# Designing a nanobody against a Fis family transcriptional regulator

The target, a Fis family transcriptional regulator from Nitrobacteraceae (possibly one domain): MDMFAPSSDPSEVVTMLIGATVHEVERELMLQTLARCDGNRTHAARVLGVSVRTMRNKIRQYSADGADVPAHG

The starting nanobody: QVQLQESGGGLVQAGGSLRLSCAASGTLGRANIMGWYRQAPGKEREFVAAINTVGYTLYADSVKGRFTISRDNAKNTVYLQMNSLKPEDTAVYYCAVFLFPSGGPTRSLYWGQGTQVTVSS

In silico complex, binder last:
């Protein structure tokens, strides 16, 4: 069940993110992508268009900040 | 962890008005989104309206111009002012909150138990 109507305009959906910092949006996107890749960091990095090193460094930072990082499962 | 408590439902004549309220407890994240959904008998739950913490809103086409969503950030409370009500607005109305930032892949969407709105002709 989606938060928004199936016919929602993508620009309207992105507008609902206004108020969040760029860092908050980036963190959420990276963690949600990793979850949908079953914790596979190489696959998630490819989907996100970042290097595997960047993905690993960001995950380490988020873990240190207390984030619930998806495990391979 | 997050609890939602709705109020304001009831029976009203067509053309009338109702105001729904929903208070959220717990940590929602500074950029959370609150909203309303409804479910009529025999139908799937459908989106009605949403509002973020800075006041941007989104409405389903079926309610534009008749419903107004608003929120009080200090109280973590969302409101739905429903005007010009029609029998087809009859449904159980559910409050929802999308936590943001969520801190991970864990559950980020929470629902209230619903409040009945019945619009008689």
């Amino acid at each position: 069940m989606d938060m928004f109507a199936p016919s929602s305009d993508p620009s309207e959906v992105v507008t609902m993110l206004i108020g969040a910092t760029v860092h908050e949006v980036e963190r959420e996107l990276m963690l949600q992508t990793l979850a949908r890749c079953d914790g596979n960091r190489t696959h998630a990095a490819r989907v996100l268009g970042v290097s595997v090193r960047t993905m690993r460094n960001k995950i380490r930072q988020y873990s240190a900040d207390g984030a619930d990082v998806p495990a391979h499962g | 962890q997050v609890q939602l408590q709705e109020s304001g439902g009831g029976l009203v004549q067509a053309g009338g008005s109702l105001r729904l309220s929903c208070a959220a407890s717990g940590t929602l994240g500074r950029a959370n989104i609150m909203g309303w959904y409804r479910q009529a008998p025999g139908k799937e739950r459908e989106f009605v309206a949403a509002i973020n913490t800075v006041g941007y809103t989104l409405y389903a086409d079926s309610v534009k111009g008749r419903f107004t969503i608003s929120r009080d950030n200090a109280k973590n409370t969302v409101y739905l002012q429903m005007n010009s009500l029609k029998p087809e607005d009859t449904a159980v109305y559910y409050c929802a909150v999308f936590l943001f930032p969520s801190g991970g892949p864990t559950r980020s969407l929470y629902w209230g138990q619903g409040t009945q709105v019945t619009v008689s002709s």

The binder's framework meets the target's N-terminal tail, CDR1 and CDR2 cover the stretch around target Met16 and Ala20, and CDR3 reaches target Glu28 on a helix and Asp68 on a loop. Numbering is sequential along each chain. All structures and outcomes here are computed predictions, untested by experiment.

## Round 1: L58W and G103M

How do these swaps alter recognition of the target?

Result: Predicted recognition worsens, and both are dropped. In CDR2, Leu58 rests against target Phe4 and Glu12, while CDR3's Gly103 shares a backbone hydrogen bond with target Asp68. The variant has no reliable pose, so neither swap can be singled out.

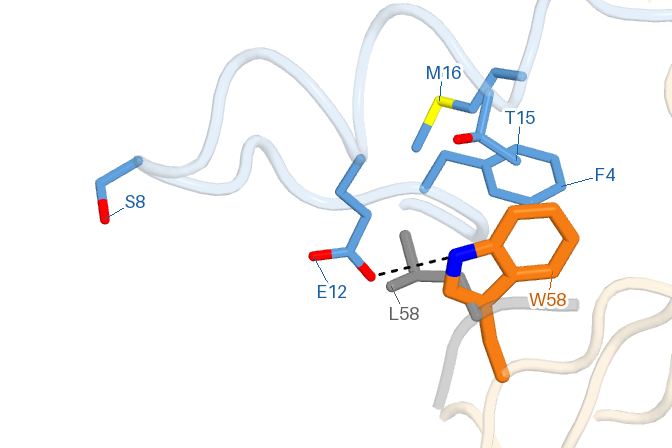
L58W near target Phe4, Glu12 and Met16, with the old side chain gray, the new orange and target residues blue. These views use one predicted model apiece and draw its polar contacts as dashes; only those that persist from model to model count as bonds in the text.

## Round 2: T57Y

Is T57Y an improvement or a regression?

Result: Neither; predicted binding is on par, so Thr57 stays. Threonine and tyrosine both only graze target Met16, suggesting that this CDR2 side chain contributes little.

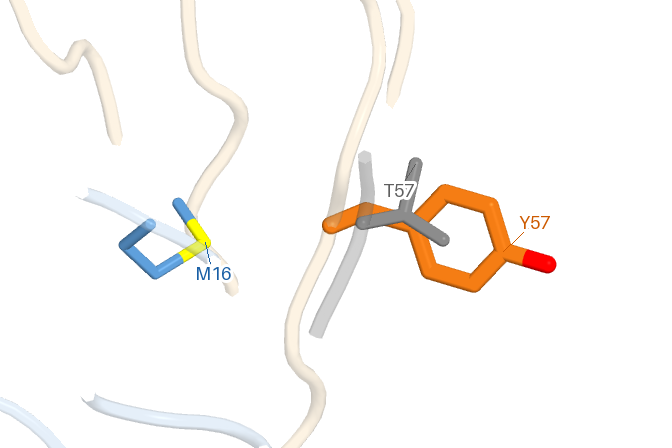
T57Y beside target Met16.

## Round 3: N52I and S102N

Does this variant outperform the best design so far?

Result: No, it is predicted to bind far worse. CDR2's Asn52 hydrogen-bonds to the backbone of target Thr15, Met16 and Ile18, and CDR3's Ser102 to target Glu28. Isoleucine's side chain cannot form such bonds, a plausible cause, though the variant cannot be placed confidently and S102N may contribute.

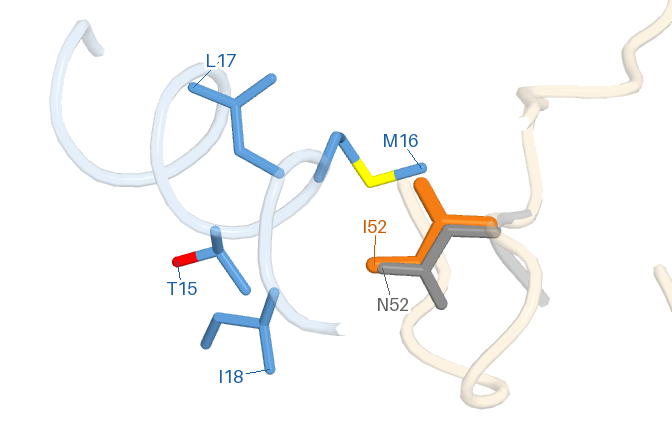
N52I laid onto the earlier design's pose, with target Thr15, Met16 and Ile18.

## Round 4: G104H and P105L

Should we worry that these swaps might wreck binding?

Result: No, they seem to leave predicted binding alone, and neither is kept. In CDR3, the backbone hydrogen bond to target Gln32 passes from Gly104 to Leu105. Leucine lies against target Leu31, whereas proline meets target Asp68 and Pro70, so gains may offset losses.

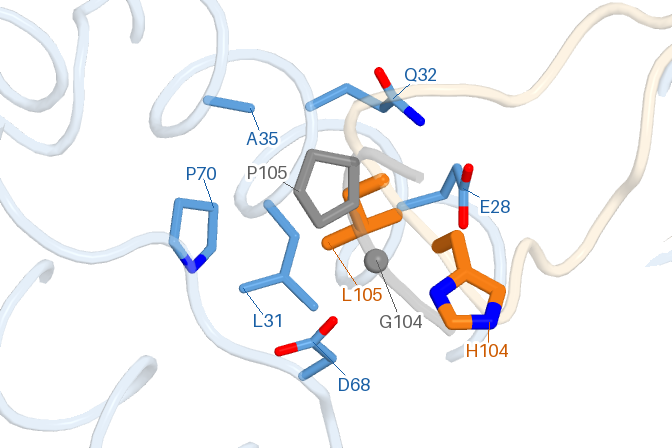
G104H and P105L with target Leu31, Gln32, Asp68 and Pro70.

## Round 5: A50V and N52A

Do these CDR2 swaps impair binding?

Result: Yes, predicted binding is impaired. Binder Ala50 only brushes target Phe4 and Met16, while alanine at 52 removes the amide that bonds to the target's backbone. That loss is a likely cause, but the pose is uncertain and valine may also matter.

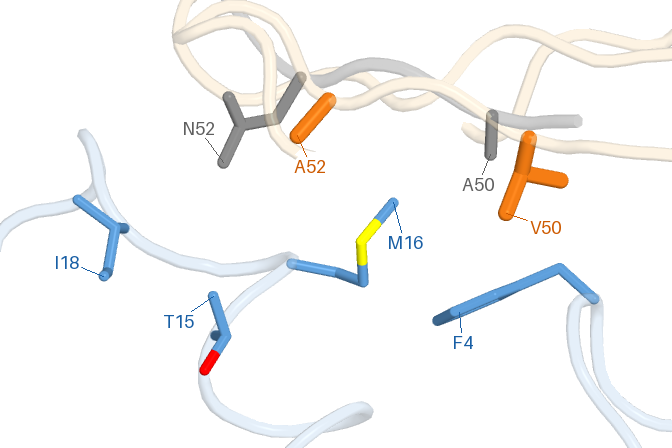
A50V and N52A with target Phe4, Thr15, Met16 and Ile18.

## Round 6: I51Y and N52Y

What do these CDR2 swaps do to recognition?

Result: Predicted recognition worsens sharply. Binder Ile51 hardly reaches target Met16, whereas Asn52 nestles against it. No dependable pose emerges, but a bulky ring at 52 probably cannot reproduce asparagine's hydrogen bonds.

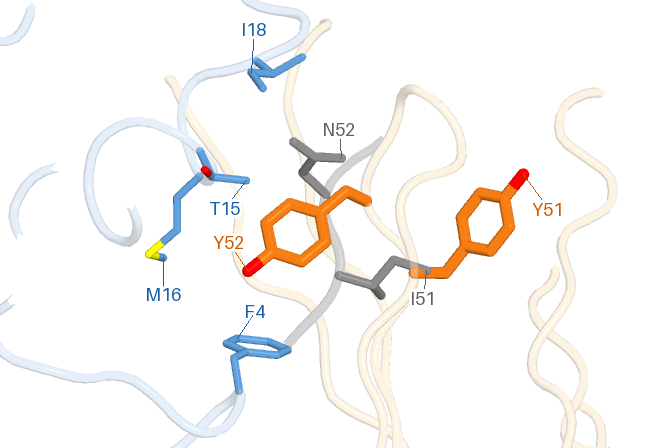
I51Y and N52Y with target Phe4, Thr15, Met16 and Ile18.

## Round 7: P101R and L109Q

Is this CDR3 pair an improvement or a regression?

Result: A predicted improvement, and both swaps carry forward. Binder Pro101 leans on target Glu24; arginine instead forms a salt bridge with target Glu28, contacts Leu31 and bonds through its backbone to Arg27 and Glu28. Binder Gln109 hydrogen-bonds to the backbone of target Met1, which leucine only skims. Either set of new polar contacts could explain the gain.

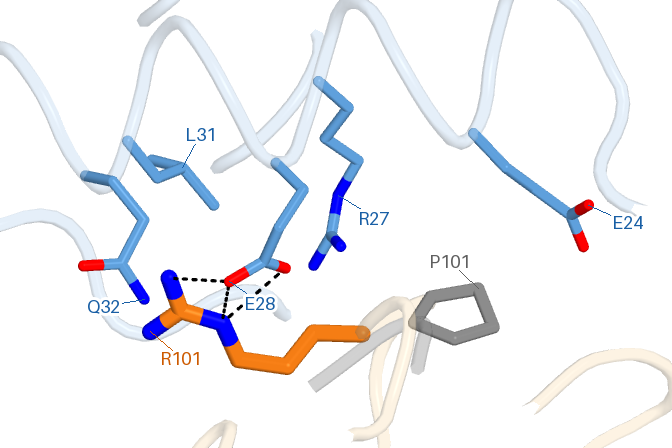
P101R with target Glu24, Arg27, Glu28 and Leu31.

## Round 8: I33V and S102E

Does this variant outperform the best design so far?

Result: No, it is predicted to underperform. CDR1's Ile33 touches target Phe4 and Met16, while the shorter valine meets Met3 instead. In CDR3, the loosely engaged Ser102 becomes a negative charge near target Glu24. Altered packing, repulsion or both may be responsible.

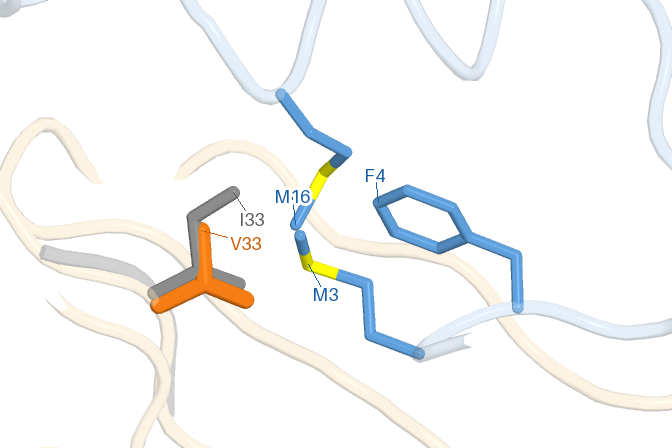
I33V with target Met3, Phe4 and Met16.

## Round 9: L58V and F98N

Are these swaps cause for concern?

Result: Yes, binding is predicted to worsen. In CDR2, Val58 meets target Met16 in place of Phe4 and Glu12. In CDR3, Asn98 keeps contact with target Met3 and adds Met1, but lacks phenylalanine's ring. Both swaps shed hydrophobic surface, which may loosen the fit.

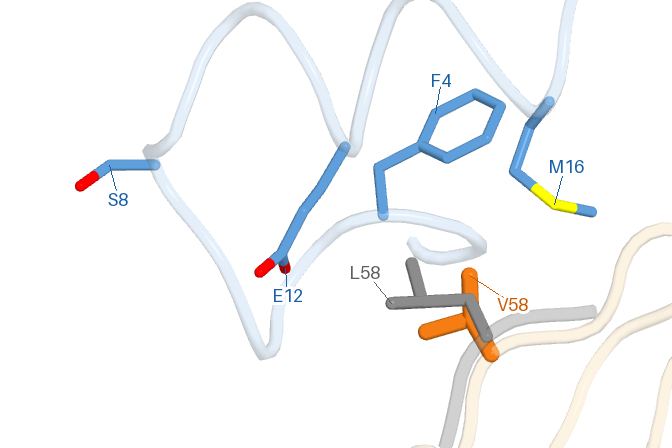
L58V with target Phe4, Glu12 and Met16.

## Round 10: V54T and R101H

Does this pair impair binding?

Result: No; predicted binding is left intact, though neither swap is kept. CDR2's Thr54 sits against target Ile18 as valine does. CDR3's His101 gives up arginine's salt bridge and hydrogen bonds, but the loop gains contacts with target His23, Arg27 and Leu31, which may compensate.

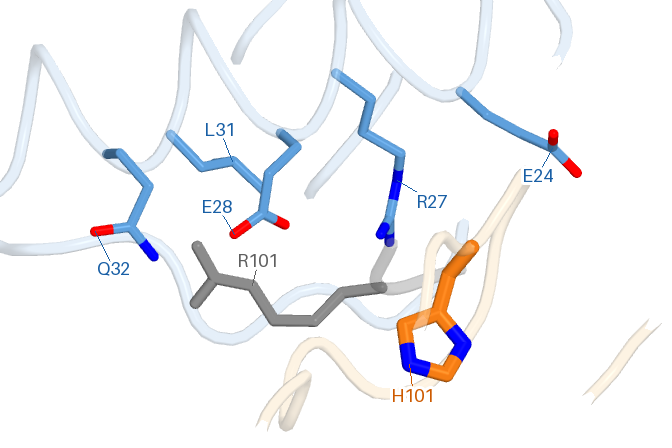
R101H with target Glu24, Arg27 and Glu28.

## Round 11: N52W

How does N52W alter recognition?

Result: Predicted recognition becomes far worse, with no trustworthy pose. This lone swap isolates CDR2 position 52. Tryptophan probably cannot match the small amide's bonds to the backbone of target Thr15, Met16 and Ile18.

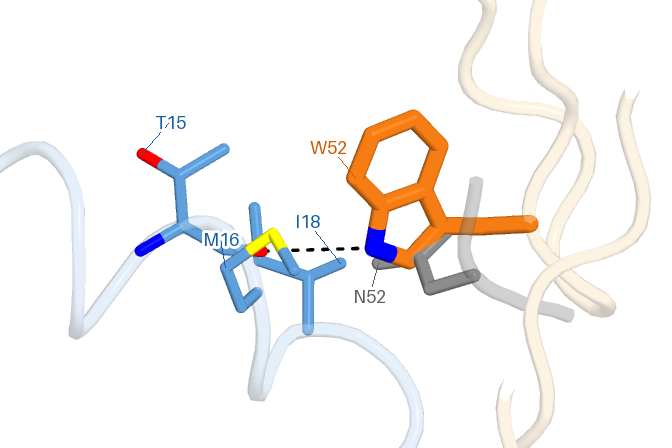
N52W with target Thr15, Met16 and Ile18.

## Round 12: L58F and A96V

Is this variant a step forward or back?

Result: A large step back in predicted binding. CDR2's Phe58 trades target Phe4 and Glu12 for Thr15 and Met16, and CDR3's Val96 loses alanine's faint contact with target Met3. Binder Arg30, Asn52 and Arg101 also lose hydrogen bonding, suggesting that added bulk shifts the wider interface.

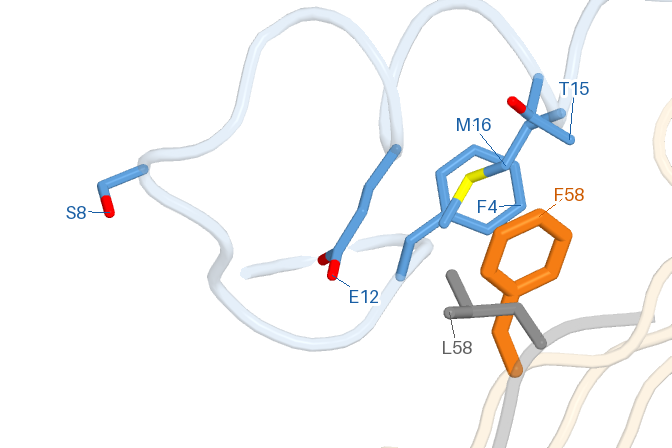
L58F with target Phe4, Glu12, Thr15 and Met16.

## Round 13: Y56R and L58W

Does this CDR2 pair beat the best design so far?

Result: No, predicted binding falls far short. Binder Tyr56 covers target Thr15 and Ile18, and binder Leu58 meets target Phe4 and Glu12. Charge at 56 or bulk at 58 could spoil this packing, but the variant's pose is too uncertain to tell.

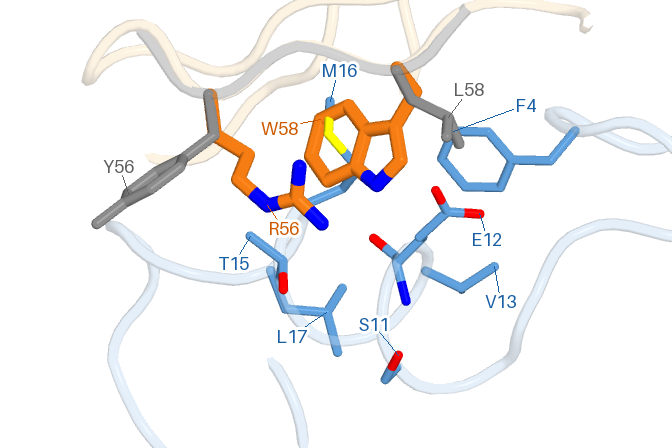
Y56R and L58W laid onto the earlier design's pose, with target Phe4, Glu12, Thr15 and Met16.

## Round 14: V54E

Should we worry about V54E?

Result: No, predicted binding is about the same, and Val54 stays. Glutamate at this CDR2 position retains contact with target Ile18 and adds Gly19. Since threonine also fits, the spot may be exposed enough to tolerate polar groups.

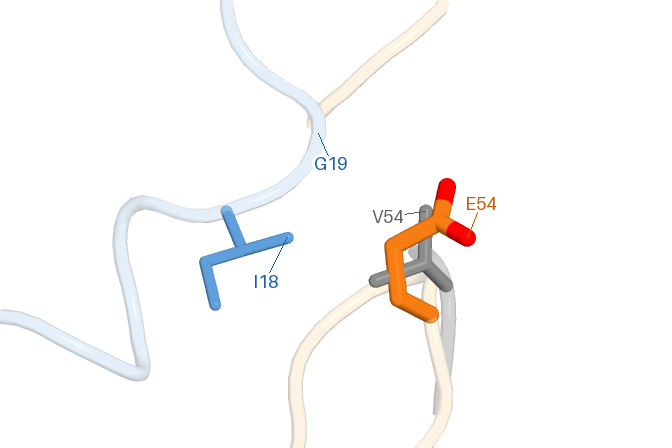
V54E with target Ile18 and Gly19.

## Round 15: G103T

Does G103T impair binding?

Result: No, it greatly improves predicted binding and carries forward. CDR3's Gly103 only skirts target Arg27 and the stretch from Asp65 to Ala67, whereas threonine settles against Asp65. The neighbouring binder backbone gains hydrogen bonds to target His23, Arg27 and Ala67, although binder Arg101 loses its salt bridge and backbone bonds. Threonine is less flexible than glycine and may steady a better-fitting loop shape.

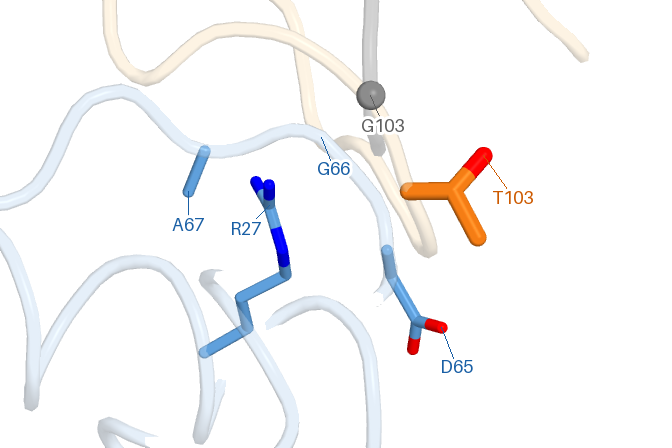
G103T with target Arg27, Asp65, Gly66 and Ala67.

## Round 16: G29S and F98H

How does this pair change recognition?

Result: Predicted recognition improves, and both swaps are kept. CDR3's His98 preserves phenylalanine's contact with target Met3 and adds a hydrogen bond to Glu28, as a polar ring can. CDR1 position 29 makes no lasting contact before or after, so histidine seems the likelier contributor, though neither swap is tested alone.

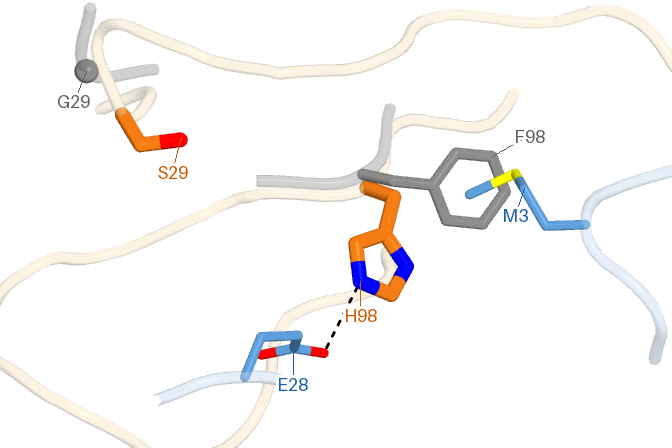
F98H and G29S with target Met3 and Glu28.

## The resulting design

The overall best design carries G29S, F98H, P101R, G103T and L109Q. It is predicted to bind far better than the start, with a confidently modelled interface.

Its sequence: QVQLQESGGGLVQAGGSLRLSCAASGTLSRANIMGWYRQAPGKEREFVAAINTVGYTLYADSVKGRFTISRDNAKNTVYLQMNSLKPEDTAVYYCAVHLFRSTGPTRSQYWGQGTQVTVSS

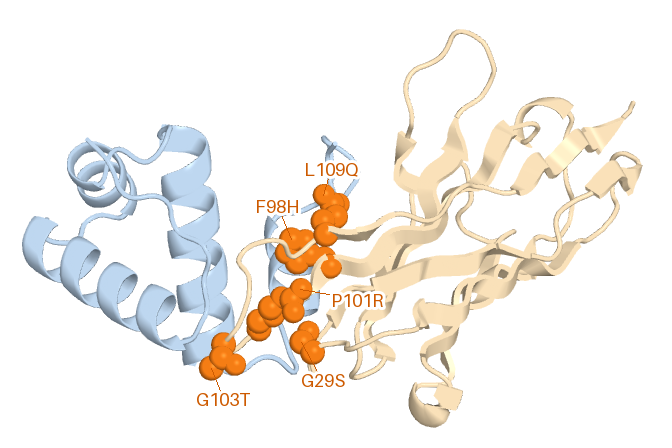
The whole final complex, target pale blue and binder pale orange, with side chains that differ from the start as orange spheres.

## What this target wants

The predictions favor hydrophobic cover for target Met3, Phe4, Met16 and Ile18, supplied by binder Ile33, Tyr56 and Leu58 and the untested framework residues Tyr37 and Phe47. They also favor a small amide at binder position 52 to hydrogen-bond to the target's backbone. Every variant replacing Asn52 or Leu58 fares worse, although Leu58 is never changed alone. Binder positions 54 and 57 appear more forgiving.

In CDR3, the clearest preference is threonine at 103, against target Asp65, with the nearby binder backbone free to form hydrogen bonds. Paired swaps also support a polar ring at 98 near target Glu28, and binder Arg101 with Gln109, though the arginine's salt bridge appears dispensable. The predictions discourage larger or smaller side chains at 58, loss of the amide at 52 and, more tentatively, negative charge at 102 beside target Glu24.